Antibody Fv variants against a DUF1364 domain-containing protein

The site on this DUF1364 domain-containing protein posed a largely polar problem. Its loops and helices presented several glutamates, mixed with asparagines, hydroxyl side chains and a few basic residues, and offered only a little hydrophobic surface, including a phenylalanine. An antibody covering such a site has to compensate for the water it strips from charged and polar groups. All structures and binding effects described here came from computation, and none was measured.

Target sequence: MKHKSKKITQSAKGEECQIRIPGVCNFNEETTVFCHLNGAGMALKNNDNEGAYGCSNCHAAMDGQLKTTFSHDELKLMHLEAVMRTQRILLEKELIVLK

Starting Fv: VH: QVQLVQSGAEVKKPGSSVKVSCKASGGTRGIIKIHWVRQAPGQGLEYLGYIFFNNGITNYNEKFKGRVTITADKSTSTAYMELSSLRSEDTAVYYCARYYVDPSGKYFAYWGQGTMVTVSS VL: DVVMTQSPLSLPVTLGQPASISCRSSQSVLDVNGNNYLYWFQQRPGQSPRRLIYKASNRDSGVPDRFSGSGSGTDFTLKISRVEAEDVGVYYCMQRFSPLLTFGQGTKLEIK

Co-folded model of the target and the binder:
């Protein structure tokens, strides 16, 4: 089960894409959304912070809606690295905290 | 109120370089990205490129490859555009522009006042 | 490059009458989510450009409701329902579908 926060998902508006798939990223911050990690293979919750700021093209590529030259595993790694970069931004924005 | 304030007009000789500054002020959000556009007298708008402030990623119009350099200083909220090997056809007004999303999610575009660069022998 | 073509390039209009400006892109600017990355700018004489419309049909803050944008994919239109004296200037379409932003040639609107 996912835990949702409107503040976290809305924080993506106007931000730089962190996924940056080569040849795919449009670098258009107007398109940026919060791209949650898929809870693939597990009925476990993903917290709202478990995602990355992604432009429309990178988001579509992660969802399989836009073809790329990268394998599924390569795209997944790019997504996970972007999640880590986004975590730093969320901490700086005080949208998540370390205890 | 958000403003982009550019450096003053410059007169340059062919073969030299010019560096135009663009300082953001009055905004309630940090600067994400600055675009540079130019307009030769009586002509339309021509895109030069952009820079992201956070990581310095740039993208330049291929027409200007090797001649344009865009930089940023986060501490002063200032972007710079340098154009080298100037030619008479580089005579133009140079603009910086930014896009901004306010807390309510509305999109805005802000342009600097323009900087006239005249290249003459 | 995405080439943007405007028509007409010169548009004399009688005060109080409607005006219409066309913009065509060389390739679609519609993304997979249904957003058109097409923008309209106004440049009044002696001034910097001002954005009027973002994402084809959304008015920017402070833009009068007599301005409207429409279209999708490759064909777009800016309409002014009733032209006022302050609308004199040059109008540009622009695309943000690709990282290289490109503009139309401009349409000079004048009161005849």
């Amino acid at each position: 089960m996912k835990h949702k926060s409107k503040k976290i998902t809305q924080s993506a508006k106007g931000e730089e894409c962190q996924i940056r798939i080569p040849g795919v990223c449009n670098f258009n911050e107007e398109t940026t959304v919060f791209c949650h990690l898929n809870g693939a293979g597990m009925a476990l919750k993903n917290n709202d912070n478990e995602g990355a700021y992604g432009c429309s093209n990178c988001h579509a590529a992660m969802d399989g809606q836009l073809k790329t030259t990268f394998s599924h595993d390569e795209l997944k790694l790019m997504h996970l690295e972007a999640v880590m970069r986004t975590q730093r931004i969320l901490l700086e924005k005080e949208l998540i905290v370390l205890k | 109120q958000v403003q982009l304030v550019q450096s003053g007009a410059e007169v340059k000789k062919p073969g030299s370089s010019v560096k135009v500054s663009c300082k953001a002020s009055g905004g309630t959000r940090g600067i994400i990205k600055i675009h540079w556009v130019r307009q030769a007298p009586g002509q339309g708008l021509e895109y030069l490129g952009y820079i992201f402030f956070n990581n310095g990623i740039t993208n330049y119009n291929e027409k200007f490859k090797g001649r344009v350099t865009i930089t940023a200083d986060k501490s002063t909220s200032t972007a710079y555009m340098e154009l080298s090997s100037l030619r008479s056809e580089d005579t133009a007004v140079y603009y910086c522009a930014r896009y901004y999303v306010d807390p309510s999610g509305k999109y805005f575009a802000y342009w600097g006042q323009g900087t006239m660069v005249t290249v003459s022998s | 490059d995405v080439v943007m073509t405007q028509s007409p390039l010169s548009l004399p209009v009688t005060l109080g009458q409607p005006a219409s400006i066309s913009c065509r892109s060389s390739q679609s600017v519609l993304d997979v989510n249904g957003n058109n990355y097409l923008y309209w700018f106004q440049q009044r004489p002696g001034q910097s450009p001002r954005r009027l419309i973002y994402k084809a049909s959304n008015r920017d803050s402070g833009v009068p409701d007599r301005f409207s944008g429409s279209g999708s994919g490759t064909d777009f239109t800016l309409k002014i329902s009733r032209v006022e004296a302050e609308d004199v200037g040059v109008y540009y379409c622009m695309q943000r579908f690709s990282p290289l932003l490109t503009f139309g040639q401009g349409t000079k609107l004048e009161i005849k």

Residues were numbered sequentially along each chain, without an antibody numbering scheme, and antibody residues are marked heavy or light. Each variant was made from and compared with the template, meaning the best design up to that point.

In the starting model, the Fv gathered around target residues N26 to E30. Heavy Y50 and F52 lay against target F27, heavy K33 formed a salt bridge with target E29, and light R96 paired with target E29 and E30. On the flanks, heavy N55 hydrogen-bonded to target E16 and light D31 to target S56.

Light D31N, in CDR-L1, sharply reduced predicted binding. The aspartate had hydrogen-bonded to target S56, whereas the asparagine variant could not be placed reliably on the target. An amide is about the size of a carboxylate but is neutral and a weaker acceptor, so the charge may have mattered to this bond. The starting design remained the template.

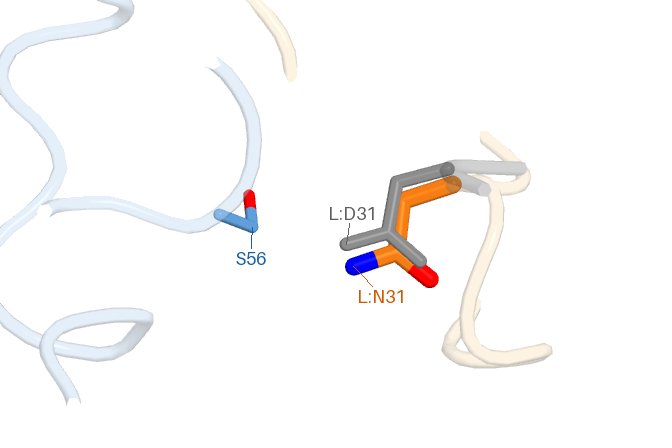
Light D31N near target S56, with the variant laid onto the earlier pose and the old side chain in gray, the new one in orange and the target in blue. Each close-up shows one of several predicted models, with close polar atoms joined by dashes; the text follows the consensus of the predictions, so the two can differ.

With heavy N54Y, in CDR-H2, predicted affinity decreased steeply. The asparagine had only grazed target E16, and with tyrosine no dependable binding pose emerged. Since there was little direct contact to lose, the large ring may have crowded the interface or disturbed a turn that suited asparagine. The substitution was dropped.

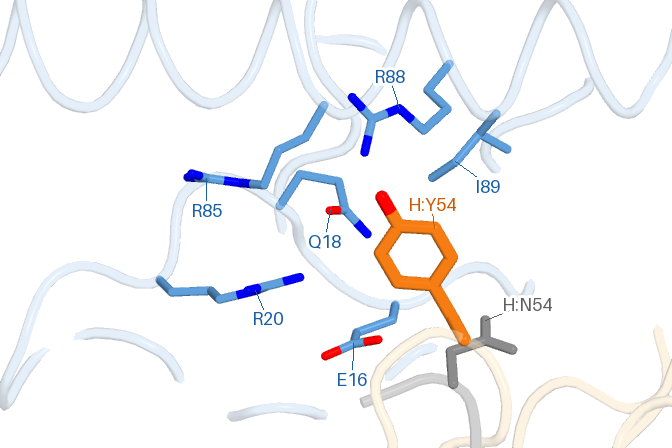
Heavy N54Y with target E16, Q18, R20, R85, R88 and I89.

Heavy Y99F, in CDR-H3, was expected to enhance affinity greatly. The tyrosine had made only marginal contact with target E29, and the phenylalanine was similarly marginal against target E29 and E30. Elsewhere, heavy I57 came to rest on target R20, while heavy V101 lost contact with target G14 and heavy Y107 lost its hydrogen bond to the backbone of target E30. These shifts did not readily explain so large a gain. One possibility was that the hydroxyl had been buried without a good partner, a cost that phenylalanine avoids while keeping the ring. This variant became the template.

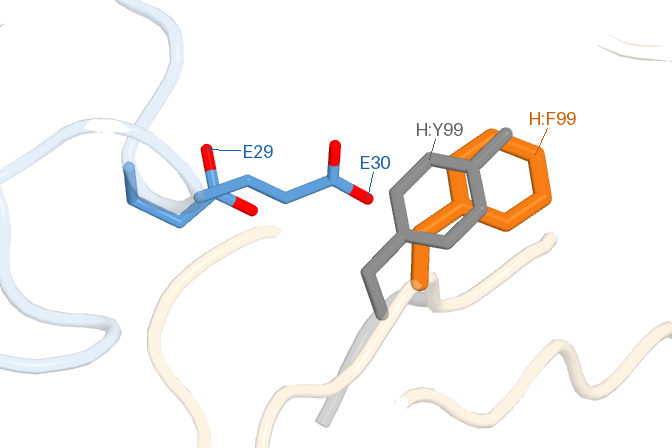
Heavy Y99F beside target E29 and E30.

Predicted binding was essentially unchanged by heavy I31S in CDR-H1. The isoleucine had made no consistent contact, whereas the serine lay against target E15 and hydrogen-bonded to it and to the backbone of target E16. Exposed hydrogen bonds often just replace bonds to water, which could explain why these brought no net benefit. The template kept isoleucine.

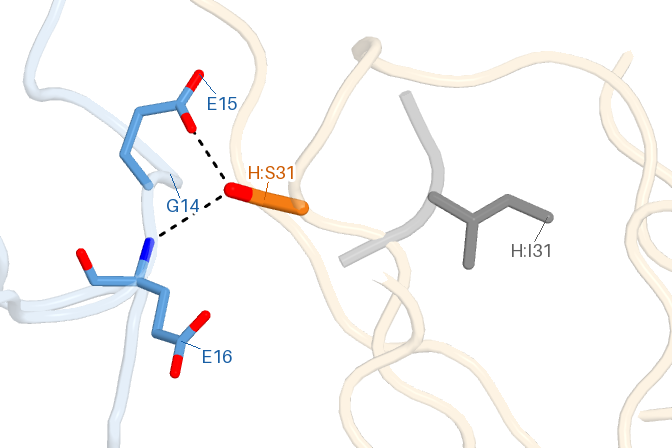
Heavy I31S near target G14, E15 and E16, with the old binder laid onto the new pose.

Heavy K33I, also in CDR-H1, was expected to hurt binding severely. The lysine had hydrogen-bonded to the backbone of target F27 and lain along target E29, with which it formed a salt bridge. The isoleucine variant gave no trustworthy model of the complex. A short, branched hydrocarbon can satisfy neither a carbonyl nor a carboxylate, so the missing ammonium group was the likely cause. Lysine was retained.

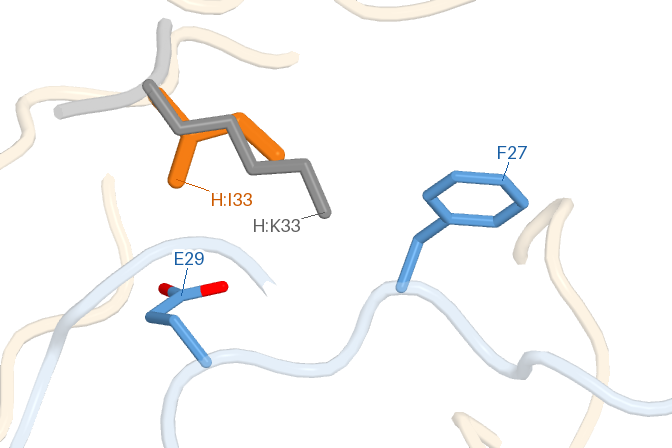
Heavy K33I with target F27 and E29.

In CDR-L3, light R96Y reduced predicted binding. The arginine had formed salt bridges with target E29 and E30 and hydrogen-bonded to target N28 through both side chain and backbone. Tyrosine kept the backbone bond, rested against target N28 and E29, and hydrogen-bonded to the latter. Light R51 also gained a salt bridge with target E30, and heavy V101 regained target G14. A neutral donor apparently replaced only part of what a cation supplied beside adjacent glutamates, and the variant was set aside.

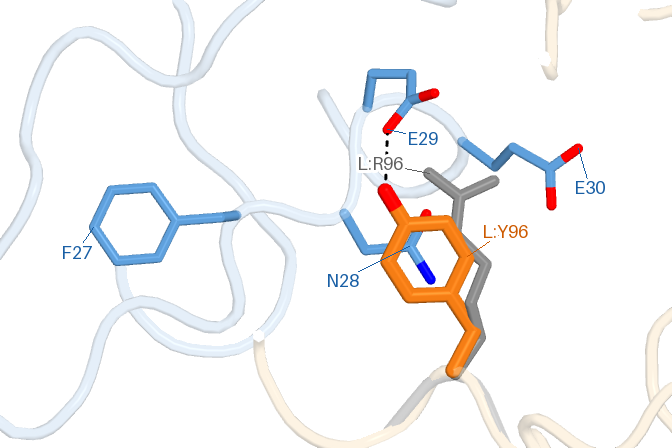
Light R96Y among target F27, N28, E29 and E30.

Predicted affinity decreased with heavy F52L in CDR-H2. The phenylalanine had spanned target E16 and F27, but leucine reached only the glutamate, and heavy K33 no longer lay against target E29. Leucine is still hydrophobic, which suggested that the reach and flat face of the ring were what suited target F27. The template stayed as it was.

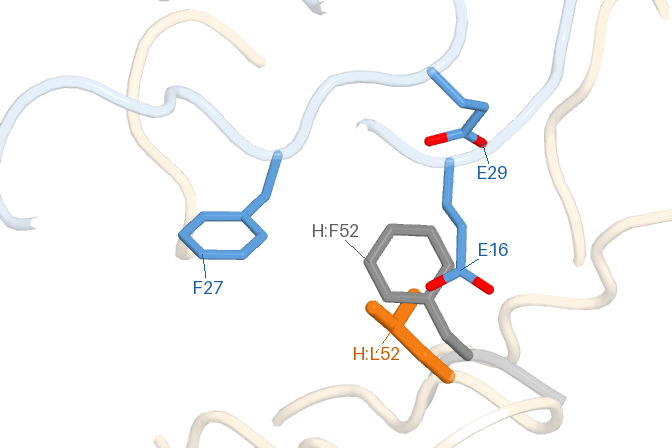
Heavy F52L with target E16, F27 and E29.

Heavy Y50L, in the same CDR, was expected to reduce affinity. Both side chains touched target F27, but the surrounding contacts shifted. Heavy N59 met target F27, heavy V101 met target G14, and the backbone of heavy Y100 bonded to target E29. In exchange, heavy K33 lost its packing against target E29, heavy N55 its hydrogen bond to target E16, and light R96 its backbone bond to target N28. The tyrosine may therefore have held the target loop in a position that suited its neighbours. Leucine was not carried forward.

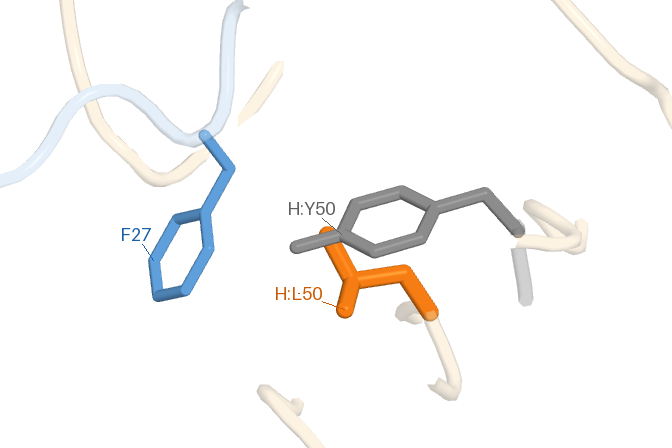
Heavy Y50L next to target F27.

At the same position, heavy Y50R greatly reduced predicted binding. Arginine also lay against target F27, but packing was lost between heavy K33 and target E29 and between light R96 and target E30. As with leucine, simply touching the phenylalanine seemed insufficient, and another positive charge near heavy K33 may have added a penalty despite the acidic target. Tyrosine stayed in the template.

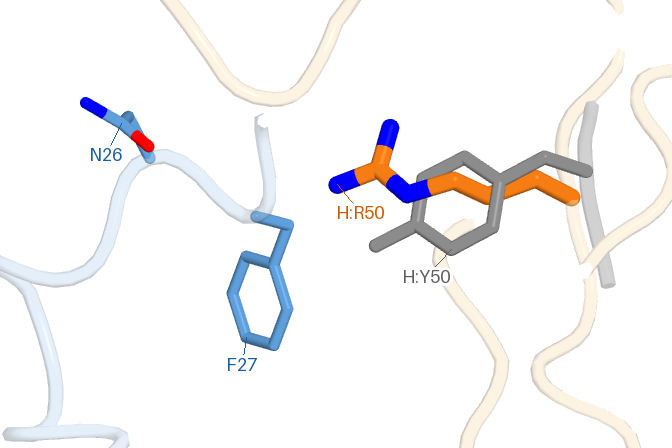
Heavy Y50R with target N26 and F27.

Light R96I brought a large decrease in predicted affinity. Where arginine had engaged target N28, E29 and E30, isoleucine left the model without a convincing bound arrangement. Taken with the tyrosine variant, this suggested an order of preference at this position: a cation, then a neutral hydrogen-bond donor, then a hydrocarbon. Arginine was kept.

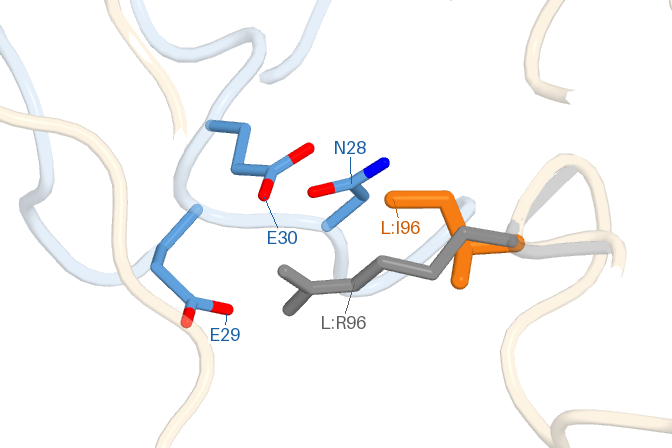
Light R96I near target N28, E29 and E30, with the variant laid onto the earlier pose.

Heavy F52T was expected to hurt binding. Threonine gave up the ring's contact with target F27 and only brushed target E16. Heavy K33 and light R96 also lost their packing against target E29 and E30, respectively. Both smaller replacements at this position had thus let go of target F27, supporting the inference that the aromatic ring filled a space they could not. The template kept phenylalanine.

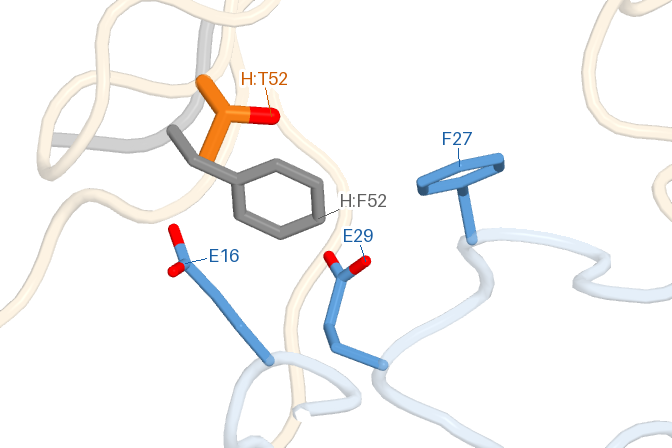
Heavy F52T with target E16, F27 and E29.

Light F97S, in CDR-L3, left predicted affinity about the same. Phenylalanine and serine each made only glancing contact with target N26. Tolerance of so different a side chain implied that this ring contributed little, even though it sat next to light R96. The substitution was not adopted.

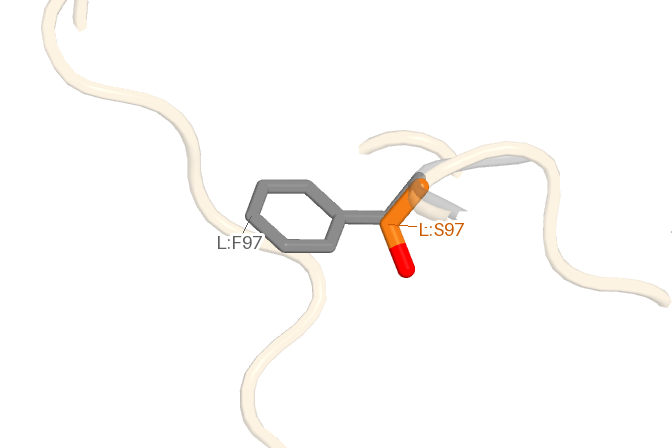
Light F97S, with no target residue close enough to be drawn.

Predicted binding was improved by light N33D in CDR-L1. The asparagine had been at the edge of contact with target S56, and the aspartate was similarly peripheral to target T31 and S56. Light V32 settled against target S56, and target F27 gained contact with heavy I57 while losing it with light P99. No new bond from the aspartate accounted for the gain, although its charge may have favored a loop conformation better fitted to the target. This variant, which also carried heavy Y99F, became the template.

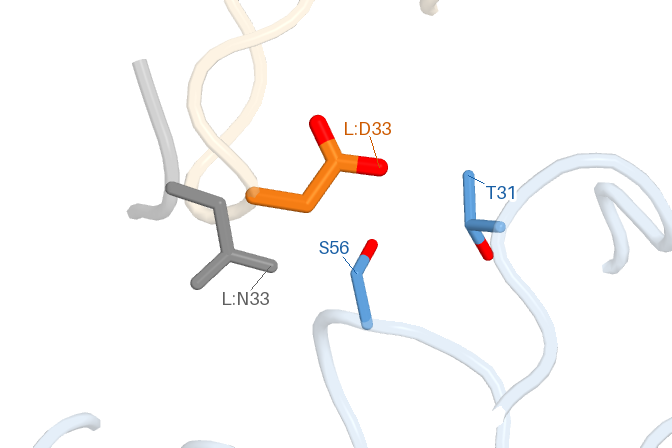
Light N33D near target T31 and S56.

Heavy N55S, in CDR-H2, increased predicted affinity. Asparagine and serine both hydrogen-bonded to target E16, so the contacts alone did not distinguish them. A compact hydroxyl may have met the carboxylate with better geometry, or with less flexibility to lose on binding. The serine joined heavy Y99F and light N33D in the template.

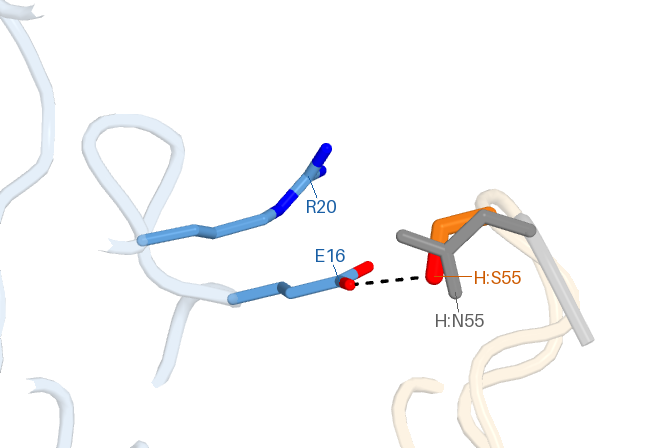
Heavy N55S with target E16 and R20.

On this template, heavy I31S made no appreciable difference to predicted binding. As before, serine replaced a side chain without stable contacts, touched target E15, and bonded to it and to the backbone of target E16. This time heavy V101 also lost contact with target K13. The matching outcome on both templates suggested that these extra hydrogen bonds were worth little, and isoleucine stayed.

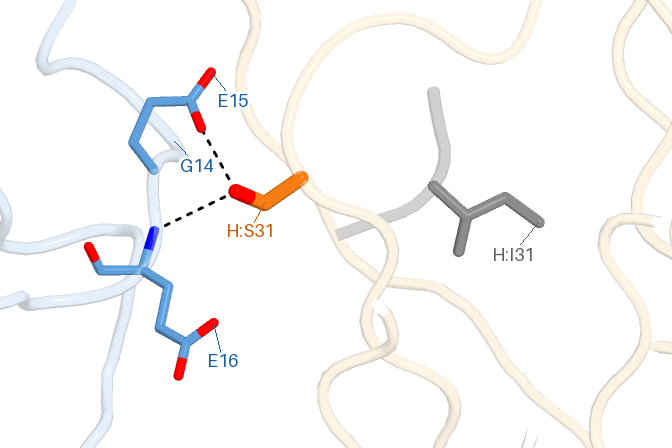
Heavy I31S beside target G14, E15 and E16, with the old binder superimposed on the new pose.

Heavy Y107R, in CDR-H3, was expected neither to help nor to hurt. The tyrosine had rested against target E30, whereas arginine formed a salt bridge with it, and light V32 picked up contact with target L66. Because target E30 already paired with light R96, another cation may have added only enough to offset the lost ring packing. The template was left unaltered.

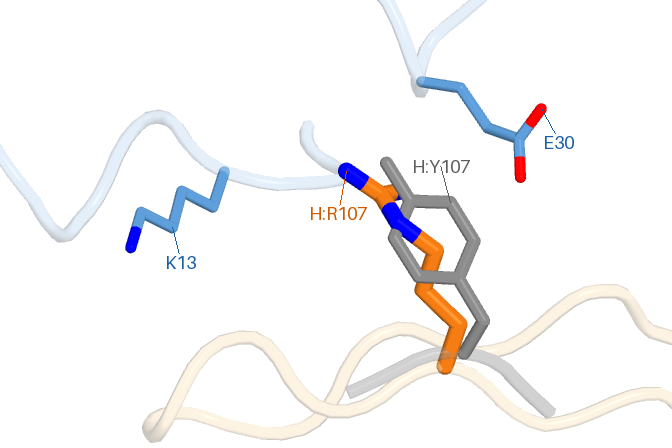
Heavy Y107R with target K13 and E30.

The best design in the series combined heavy N55S/Y99F with light N33D. Its predicted binding was greatly improved over the start, and its interface was modelled with confidence.

Final Fv: VH: QVQLVQSGAEVKKPGSSVKVSCKASGGTRGIIKIHWVRQAPGQGLEYLGYIFFNSGITNYNEKFKGRVTITADKSTSTAYMELSSLRSEDTAVYYCARFYVDPSGKYFAYWGQGTMVTVSS VL: DVVMTQSPLSLPVTLGQPASISCRSSQSVLDVDGNNYLYWFQQRPGQSPRRLIYKASNRDSGVPDRFSGSGSGTDFTLKISRVEAEDVGVYYCMQRFSPLLTFGQGTKLEIK

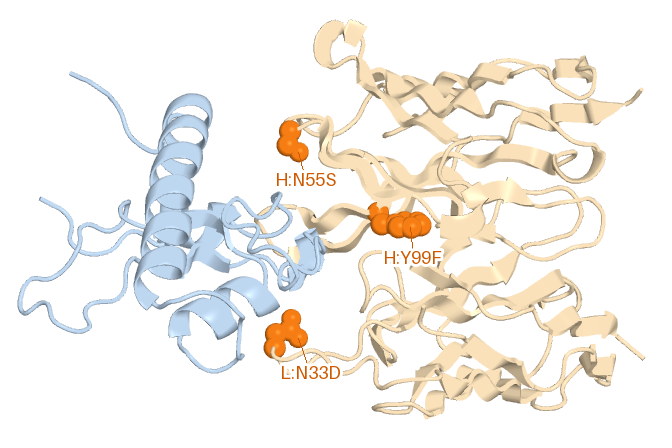
The whole final complex, with the target in pale blue, the binder in pale orange and the side chains that differ from the start as orange spheres.

Overall, the predictions favored a binder that met the target stretch from F27 to E30 with well-placed cations and aromatic rings. Heavy K33 served target E29 and the backbone of target F27, while light R96 served target N28, E29 and E30, and both positions called for a long, positively charged side chain. Rings were preferred at heavy F52, against target E16 and F27, and at heavy Y50, whose role may have been partly structural since it was not among the main final contacts. Heavy I57 and light Y37 and Y39 also lined this region but were not varied.

Around that centre, the predictions favored aspartates at light 31 and 33 near target S56, a small hydroxyl donor at heavy 55 for target E16, and phenylalanine over tyrosine at heavy 99. They argued against replacing the central cations with uncharged side chains, neutralizing light D31, removing the rings at heavy 50 or 52, and placing a bulky ring at heavy 54. Extra hydrogen bonds from heavy 31 and an extra salt bridge from heavy 107 earned no clear benefit. The predicted gains came instead from conservative substitutions that left the central charge pairs intact.